# Reshaping a nanobody against a DUF433 protein

The nanobody covered a largely nonpolar surface on a bacterial DUF433 domain-containing protein, where helical segments met loops from the early part of the chain.

Target sequence: MKLDRITINPARMNGQPSIRDLRLTVRRVIELLALYPDRDDLRREYPELEDEDIRQALLYAAACLDDRIVESPVTYEVDPSASIAAH

Starting nanobody sequence: QVQLQESGGGLVQAGSSLRLACAATGSISRINSMGWYRQAPGKQRGMVAIIFKPGLTGYADSVKGRFTISRDNAKNTVYLQMNSLKPEDTATYYCHANLSIFGDLDNPEDNYWGQGTQVTVSS

Predicted complex (target, then binder):
């Protein structure tokens, strides 16, 4: 998974995952999507935010969450990468 | 509840290498990032390197190209390979774990610290 729009710089935003060289964290992008359900409103208020930035912010968040939902230990197979992805 | 145990610190000559290790135990499936901070006497603790669950990394400008953070998921251990060490790298190095997927430091119950390991680089 290529997340080249997501940057981590200890000197900025306390090292929080952020969008390119903008002062927008991944957390903030997700909040904005909730606050501006109309995408035209979001684009008006944040014209510097590109569709690919939003896509990658959501992919980053999804990769961090545990997406290996344990339906049941009996019916579930361990993904060999699950400990790294720690979804 | 996450517990962090650092190892690998020591006294070395300038130009030498060291490898720090930080083993995590407890609620390790909840960890979203691990990293290294350092603090020299009279200075504030500063982030050196960090690795996030998807594999993204970040480095302080002062260590880029010399330090490499890596992770061994089978051992739940994060490493800091420190090459070309300089006297200004002298500090106590602290392992840090964050349960927040966004990497923020606001919530004390999401942030865990090791006890620190001393790295001293002599000229």
């Amino acid at each position: 998974m290529k997340l080249d729009r997501i940057t981590i710089n200890p000197a900025r935003m306390n090292g929080q995952p952020s969008i390119r060289d903008l002062r927008l964290t991944v957390r903030r992008v997700i909040e904005l999507l909730a606050l501006y359900p109309d995408r035209d409103d979001l684009r008006r208020e944040y014209p510097e935010l590109e569709d690919e930035d939003i896509r990658q912010a959501l992919l980053y968040a999804a990769a961090c969450l545990d997406d290996r939902i344990v339906e049941s230990p009996v019916t579930y197979e361990v993904d060999p990468s699950a400990s790294i992805a720690a979804h | 509840q996450v517990q962090l145990q650092e190892s690998g610190g020591g006294l070395v000559q300038a130009g030498s290498s060291l490898r720090l290790a930080c083993a995590a135990t407890g609620s390790i499936s909840r960890i979203n990032s691990m990293g290294w901070y350092r603090q020299a006497p009279g200075k504030q603790r500063g982030m050196v390197a960090i690795i996030f669950k998807p594999g993204l990394t970040g480095y302080a400008d002062s260590v880029k190209g010399r330090f490499t953070i890596s992770r061994d998921n089978a051992k739940n251990t994060v490493y800091l390979q420190m090459n070309s060490l300089k006297p200004e790298d002298t500090a106590t190095y602290y392992c840090h774990a964050n349960l927040s997927i966004f990497g923020d430091l606001d919530n004390p119950e999401d942030n865990y610290w090791g006890q620190g390991t001393q790295v001293t680089v002599s000229s």

Every structure and every statement about binding here came from computation, and none from experiment. Numbering ran sequentially along each chain rather than by an antibody scheme.

In the binder's CDR2 loop, Phe52 lay against target Ile8, Pro17 and Tyr60, and Leu56 against Leu3, Ile6, Ile8 and Tyr60. Binder Pro54 rested on target Tyr60, Ala63 and Cys64, while Lys53 hydrogen-bonded to the Cys64 backbone. In CDR3, Ile101 met target Ala61, Cys64 and Leu65, Phe102 met Val26, Arg27 and Ile30, and Asp104 formed a salt bridge with Arg27. Each variant was built from and compared with the parent sequence, meaning the best design up to that point.

## 1. F52D, I101D and D104S

Together, F52D, I101D and D104S were computed to be strongly unfavorable. No reliable binding pose emerged. The variant put negative charges where binder Phe52 and Ile101 had covered nonpolar surface, and it removed the salt-bridge partner of target Arg27. Burying a charge is costly, but no single change could be blamed.

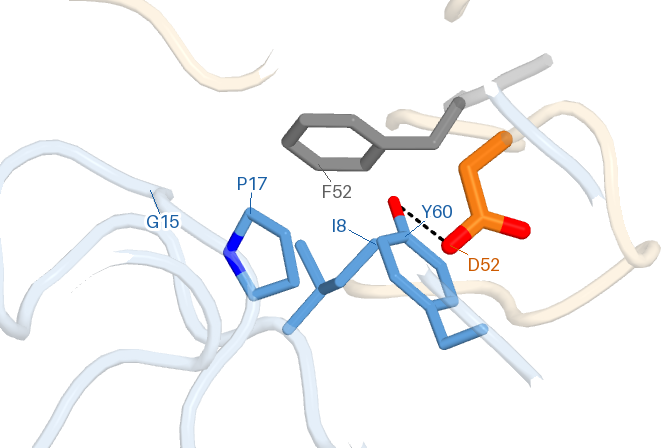
F52D is shown near target Ile8, Pro17 and Tyr60, with the old side chain gray, the new one orange and the target's residues blue. These views use one predicted model apiece and draw its polar contacts as dashes; only those that persist from model to model count as bonds in the text.

## 2. K53R, I101M and P108E

The variant carrying K53R, I101M and P108E outperformed the parent sequence in silico and replaced it. Binder Met101 kept isoleucine's contacts with target Ala61, Cys64 and Leu65, and its own backbone still hydrogen-bonded to Tyr60. Arg53 touched target Cys64 without lysine's hydrogen bond, and position 108 had no lasting contact before or after. These contacts did not explain the gain.

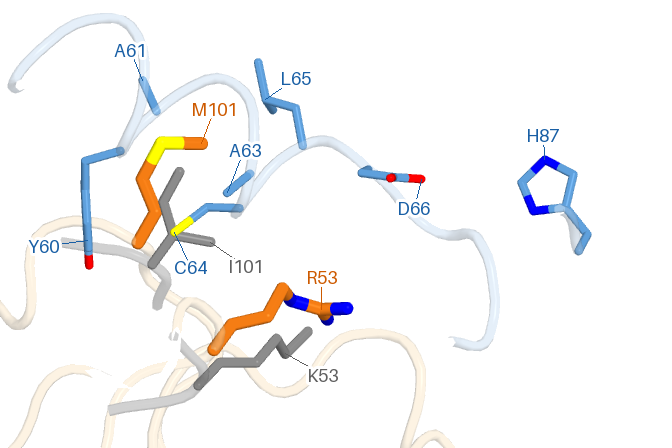
I101M and K53R appear with target Tyr60, Ala61, Cys64 and Leu65.

## 3. M101F and D104E

Combining M101F with D104E was computed to be about neutral, so the parent sequence stayed. Binder Phe101 covered the same nonpolar residues as methionine but lost the backbone hydrogen bond to target Tyr60. The longer Glu104 kept the salt bridge to target Arg27 and also lay against it. A loss and a gain may have offset each other.

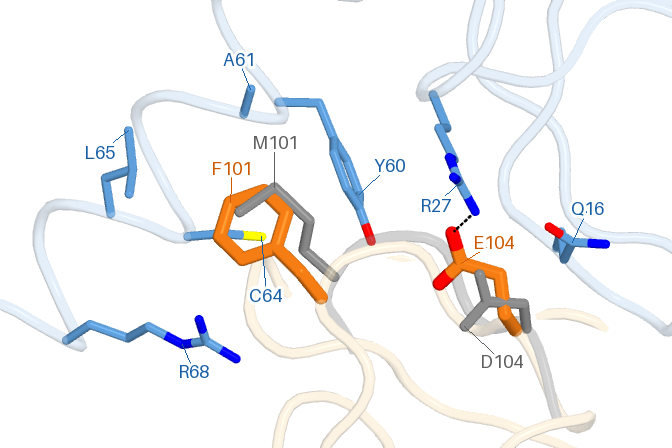
M101F and D104E are drawn with target Arg27, Tyr60, Cys64 and Leu65.

## 4. P54I, L56I and T57M

With P54I, L56I and T57M, the nanobody was predicted to bind far more weakly. It could not be placed on the target with confidence. Binder Pro54 and Leu56 had both rested on target Tyr60, whereas Thr57 only grazed Ile8. The replacements were all nonpolar, which suggested a problem of shape, either in the side chains or in the loop itself.

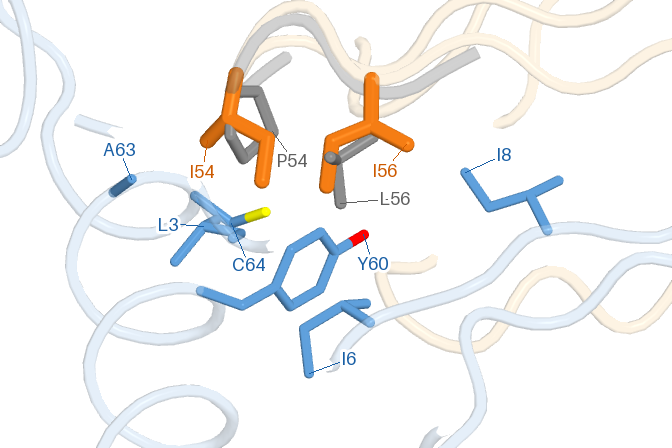
L56I and P54I are laid onto the earlier design's pose, near target Leu3, Ile6, Tyr60 and Cys64.

## 5. M101I

On its own, M101I underperformed in silico. Binder Ile101 retained the backbone hydrogen bond to target Tyr60 and the contact with Cys64, but lost Ala61 and Leu65. Flexible, unbranched methionine probably fitted this helical surface more easily, although isoleucine had reached those residues in the starting design. This reversal suggested that I101M had contributed to the gain in variant 2.

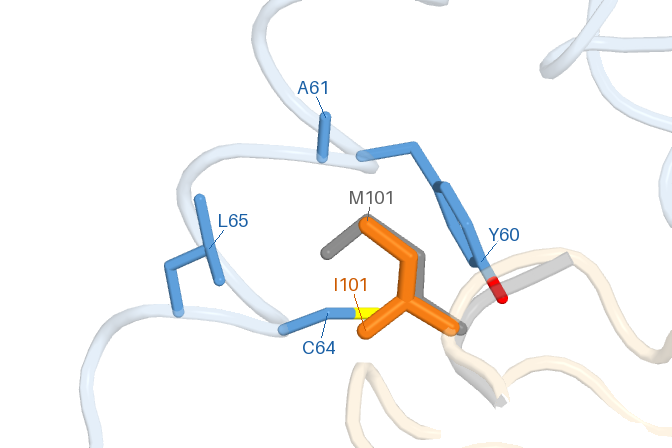
M101I is shown beside target Tyr60, Ala61, Cys64 and Leu65.

## 6. F52H

The change F52H was predicted to weaken binding. Binder His52 still lay on target Ile8 and Pro17, but it hydrogen-bonded to Tyr60 where phenylalanine had packed against it. Nearby, binder Pro54 lost touch with target Cys64. The new bond apparently did not make up for a smaller, more polar ring in a nonpolar site.

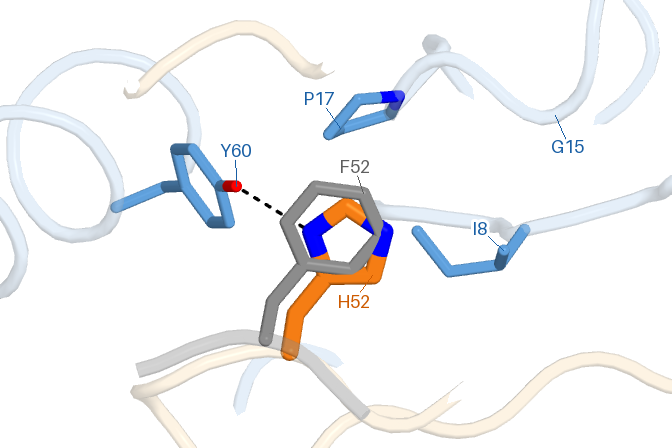
F52H is drawn among target Ile8, Gly15, Pro17 and Tyr60.

## 7. F52T and F102G

Pairing F52T with F102G was computed to be highly unfavorable. The model gave no dependable pose. The binder had lost the ring lying on target Ile8, Pro17 and Tyr60, along with the ring covering Val26, Arg27 and Ile30. Threonine and glycine probably left much of that surface bare, though their separate costs were unknown.

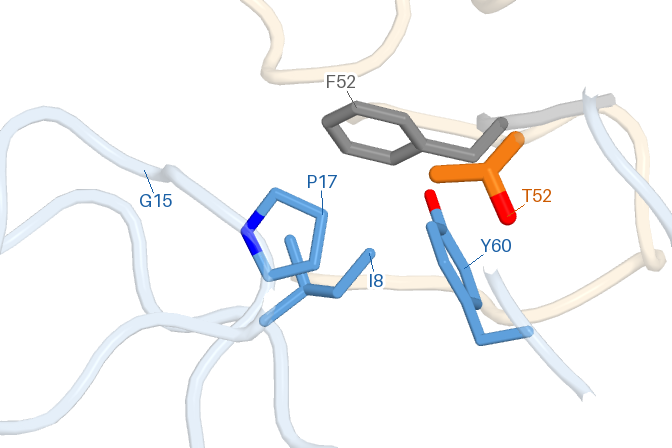
F52T appears with target Ile8, Pro17 and Tyr60.

## 8. F52D

F52D alone underperformed the parent sequence in silico. Binder Asp52 touched target Ile8 and Tyr60 and hydrogen-bonded to the latter, but no longer reached Pro17. Elsewhere in the binder, Leu56 lost target Ile8 and Met101 lost its hydrogen bond to Tyr60, while Phe102 gained Ala61. As with histidine, a polar bond seemed a poor trade for phenylalanine's broad face.

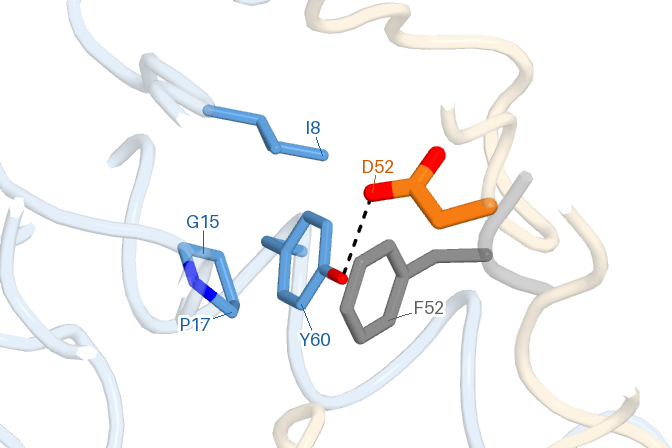
F52D is shown against target Ile8, Gly15, Pro17 and Tyr60.

## 9. P54Y

Much weaker binding was predicted for P54Y. The variant had no trustworthy pose to inspect. Binder Pro54 had fitted against target Tyr60, Ala63 and Cys64, and its compact ring also restrained the CDR2 backbone. Tyrosine may have crowded the helix, released that restraint, or both.

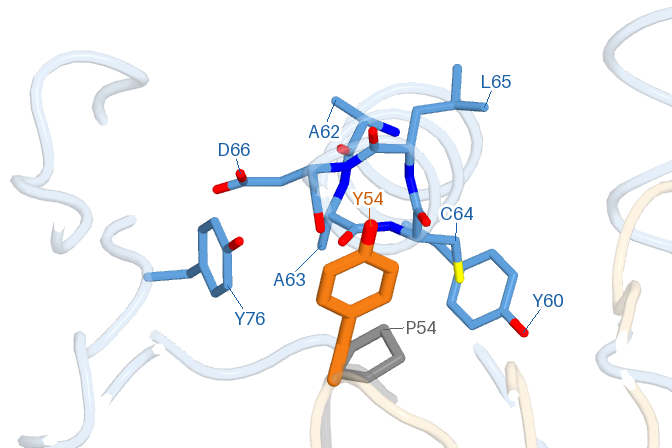
P54Y is laid onto the earlier design's pose, beside target Tyr60, Ala63 and Cys64.

## 10. M101L

The M101L change was computed to be unfavorable. Binder Leu101 kept target Cys64 and Leu65 but gave up Ala61 and the backbone hydrogen bond to Tyr60. Its neighbor Phe102 gained target Tyr60 and Ala61 while losing Ile30. Like isoleucine, branched leucine appeared to fit less well than methionine despite being similarly hydrophobic.

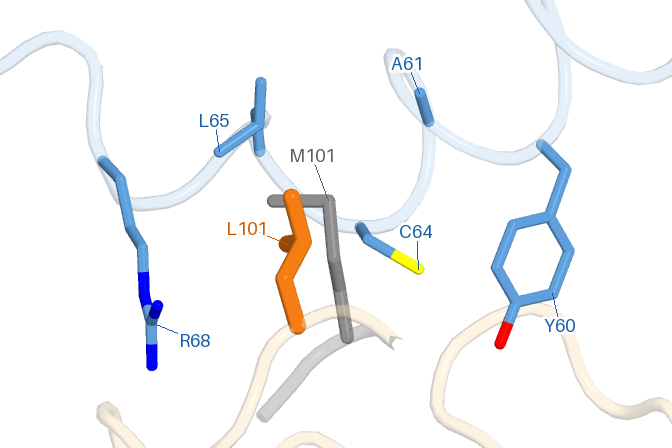
M101L is drawn next to target Tyr60, Ala61, Cys64 and Leu65.

## 11. R53F

R53F underperformed by a wide margin in silico. No confident placement was found. Binder Arg53 had lain against target Cys64, close to the acidic Asp66. A rigid, uncharged ring may have suited this polar edge less well than a flexible, positively charged chain.

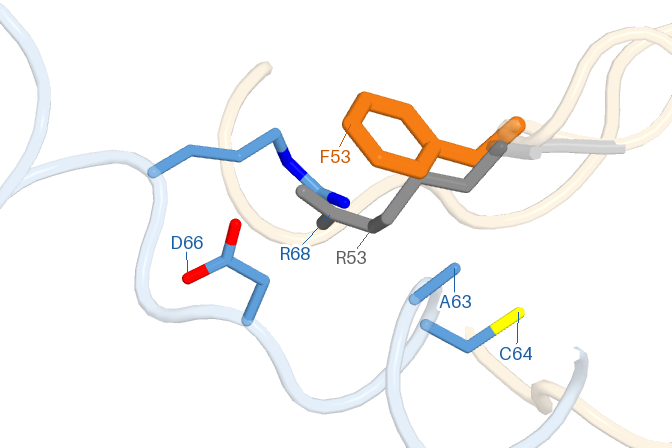
R53F appears near target Ala63, Cys64, Asp66 and Arg68.

## 12. F52L, R53K and Y59V

A variant with F52L, R53K and Y59V was predicted to bind more weakly. Binder Leu52 kept phenylalanine's partners, and Lys53 added hydrogen bonds to the backbone of target Cys64 and Asp66. Position 59 only brushed the target with either side chain.

The pose shifted, however. Binder Ile50 gained target Ile8, but Leu56 lost Ile8 and Tyr60, and Asp104 lost its salt bridge to Arg27. These losses may have outweighed the new bonds.

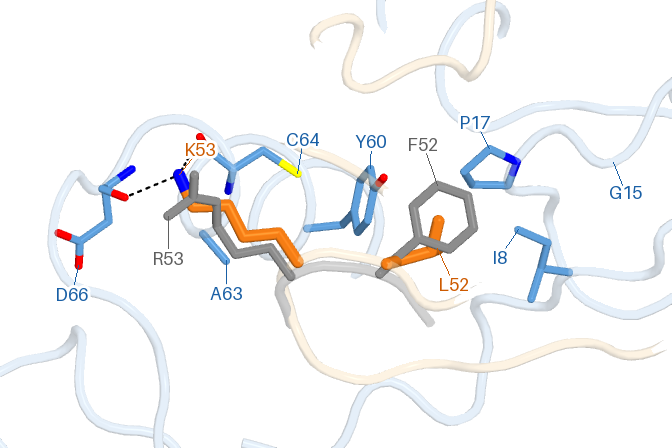
F52L and R53K are shown with target Ile8, Pro17, Tyr60, Cys64 and Asp66.

## 13. G103L

G103L was predicted to bind more tightly and became the parent sequence. Binder Gly103, having no side chain, had only skimmed target Asn14, Gln16 and Pro17. Leucine settled against Gly15 and Gln16, probably covering loop surface that had gone unused. The gain came even though binder Leu56 lost target Ile8 and the salt bridge from Asp104 to Arg27 disappeared.

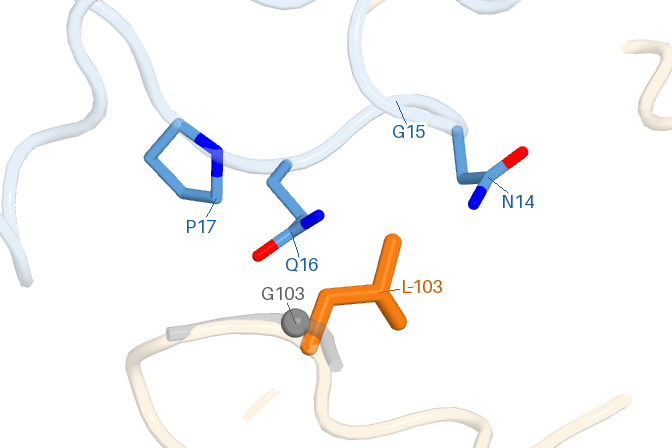
G103L is drawn beside target Asn14, Gly15, Gln16 and Pro17.

## 14. F52L, R53K and P54S

The combination of F52L, R53K and P54S was computed to be very unfavorable. Its position on the target was unresolved. These adjacent binder residues had spanned the surface from target Ile8 and Pro17 to Cys64. Losing both the aromatic ring and the rigid proline may have loosened CDR2, but the effects could not be separated.

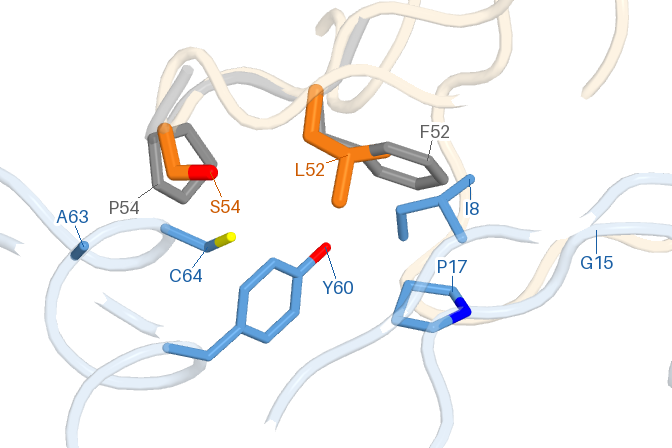
F52L and P54S are laid onto the earlier design's pose, near target Ile8, Pro17, Tyr60 and Cys64.

## 15. F52L

By itself, F52L was predicted to bind far more weakly. Binder Leu52 still touched target Ile8, Pro17 and Tyr60, and the only contact lost was between binder Leu103 and target Gly15. That hardly accounted for so large a drop. Leucine may have met the same neighbors without filling the space as a flat ring did.

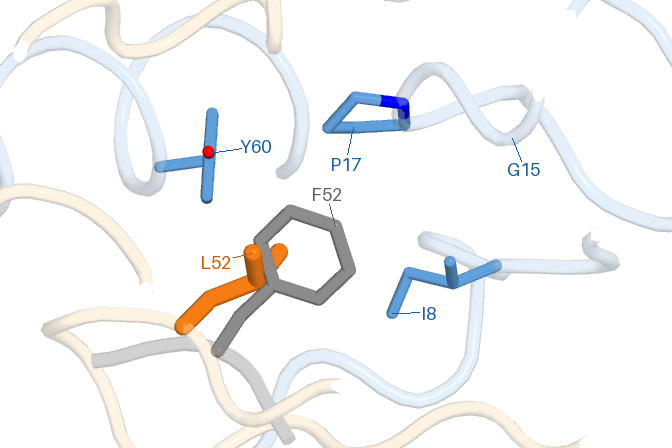
F52L is shown among target Ile8, Gly15, Pro17 and Tyr60.

## 16. R53K and D110Y

Together, R53K and D110Y outperformed the parent sequence in silico and were kept. Binder Lys53 stayed against target Cys64 and restored the hydrogen bond to its backbone. Position 110 made no persistent contact as either aspartate or tyrosine. The bond offered a plausible explanation, but an indirect effect of Tyr110 could not be excluded.

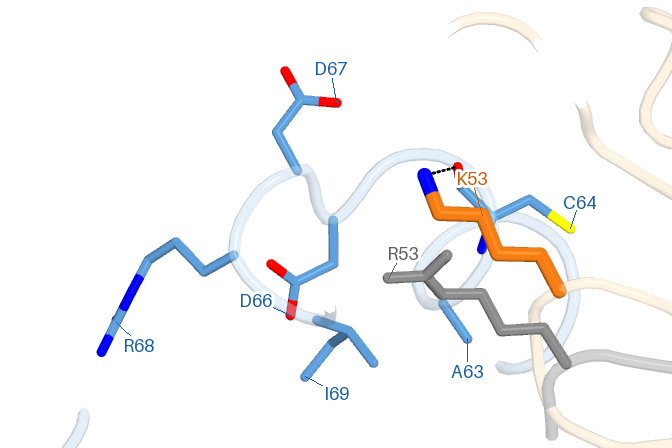
R53K appears with target Ala63, Cys64, Asp66 and Asp67.

## The final design

Variant 16 was the best overall and was predicted to bind far more tightly than the starting nanobody. It carried I101M, G103L, P108E and D110Y, with position 53 back at lysine. In its confidently modelled interface, framework Met47 and Asn73 also touched target Pro10 and Val70, respectively.

Final nanobody sequence: QVQLQESGGGLVQAGSSLRLACAATGSISRINSMGWYRQAPGKQRGMVAIIFKPGLTGYADSVKGRFTISRDNAKNTVYLQMNSLKPEDTATYYCHANLSMFLDLDNEEYNYWGQGTQVTVSS

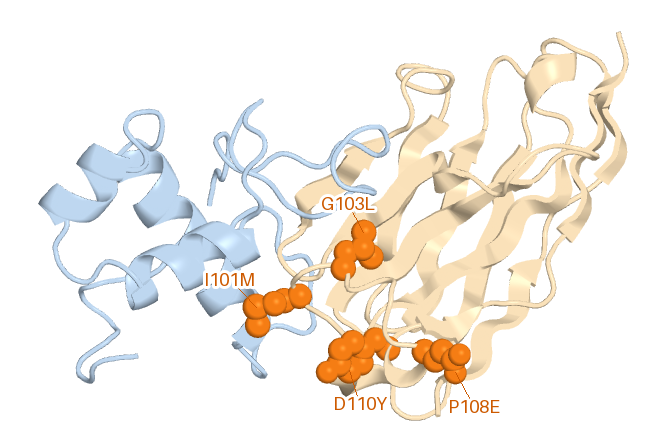
The whole final complex is shown with the target pale blue, the binder pale orange and the side chains that differ from the start as orange spheres.

## What the predictions favored

The predictions favored closely fitted nonpolar side chains around the target's Tyr60 helix and the neighboring loops. In CDR2, this meant phenylalanine at 52 over target Ile8 and Pro17, and compact proline at 54 against the helix. Position 53 suited a flexible, positive side chain near target Cys64, with no clean comparison between lysine and arginine.

In CDR3, the predictions favored methionine at 101 along target Ala61, Cys64 and Leu65, and leucine over glycine at 103 against Gly15 and Gln16. Binder Leu56 and Phe102 also carried the interface, covering target Leu3 and Ile6 and the patch around Val26, though neither was changed alone. The salt bridge to target Arg27 appeared dispensable.

The choices to avoid were polar residues or leucine at 52, phenylalanine at 53, tyrosine at 54, and isoleucine or leucine at 101. In these models, neither hydrophobicity alone nor an added hydrogen bond reliably made up for a poorer fit.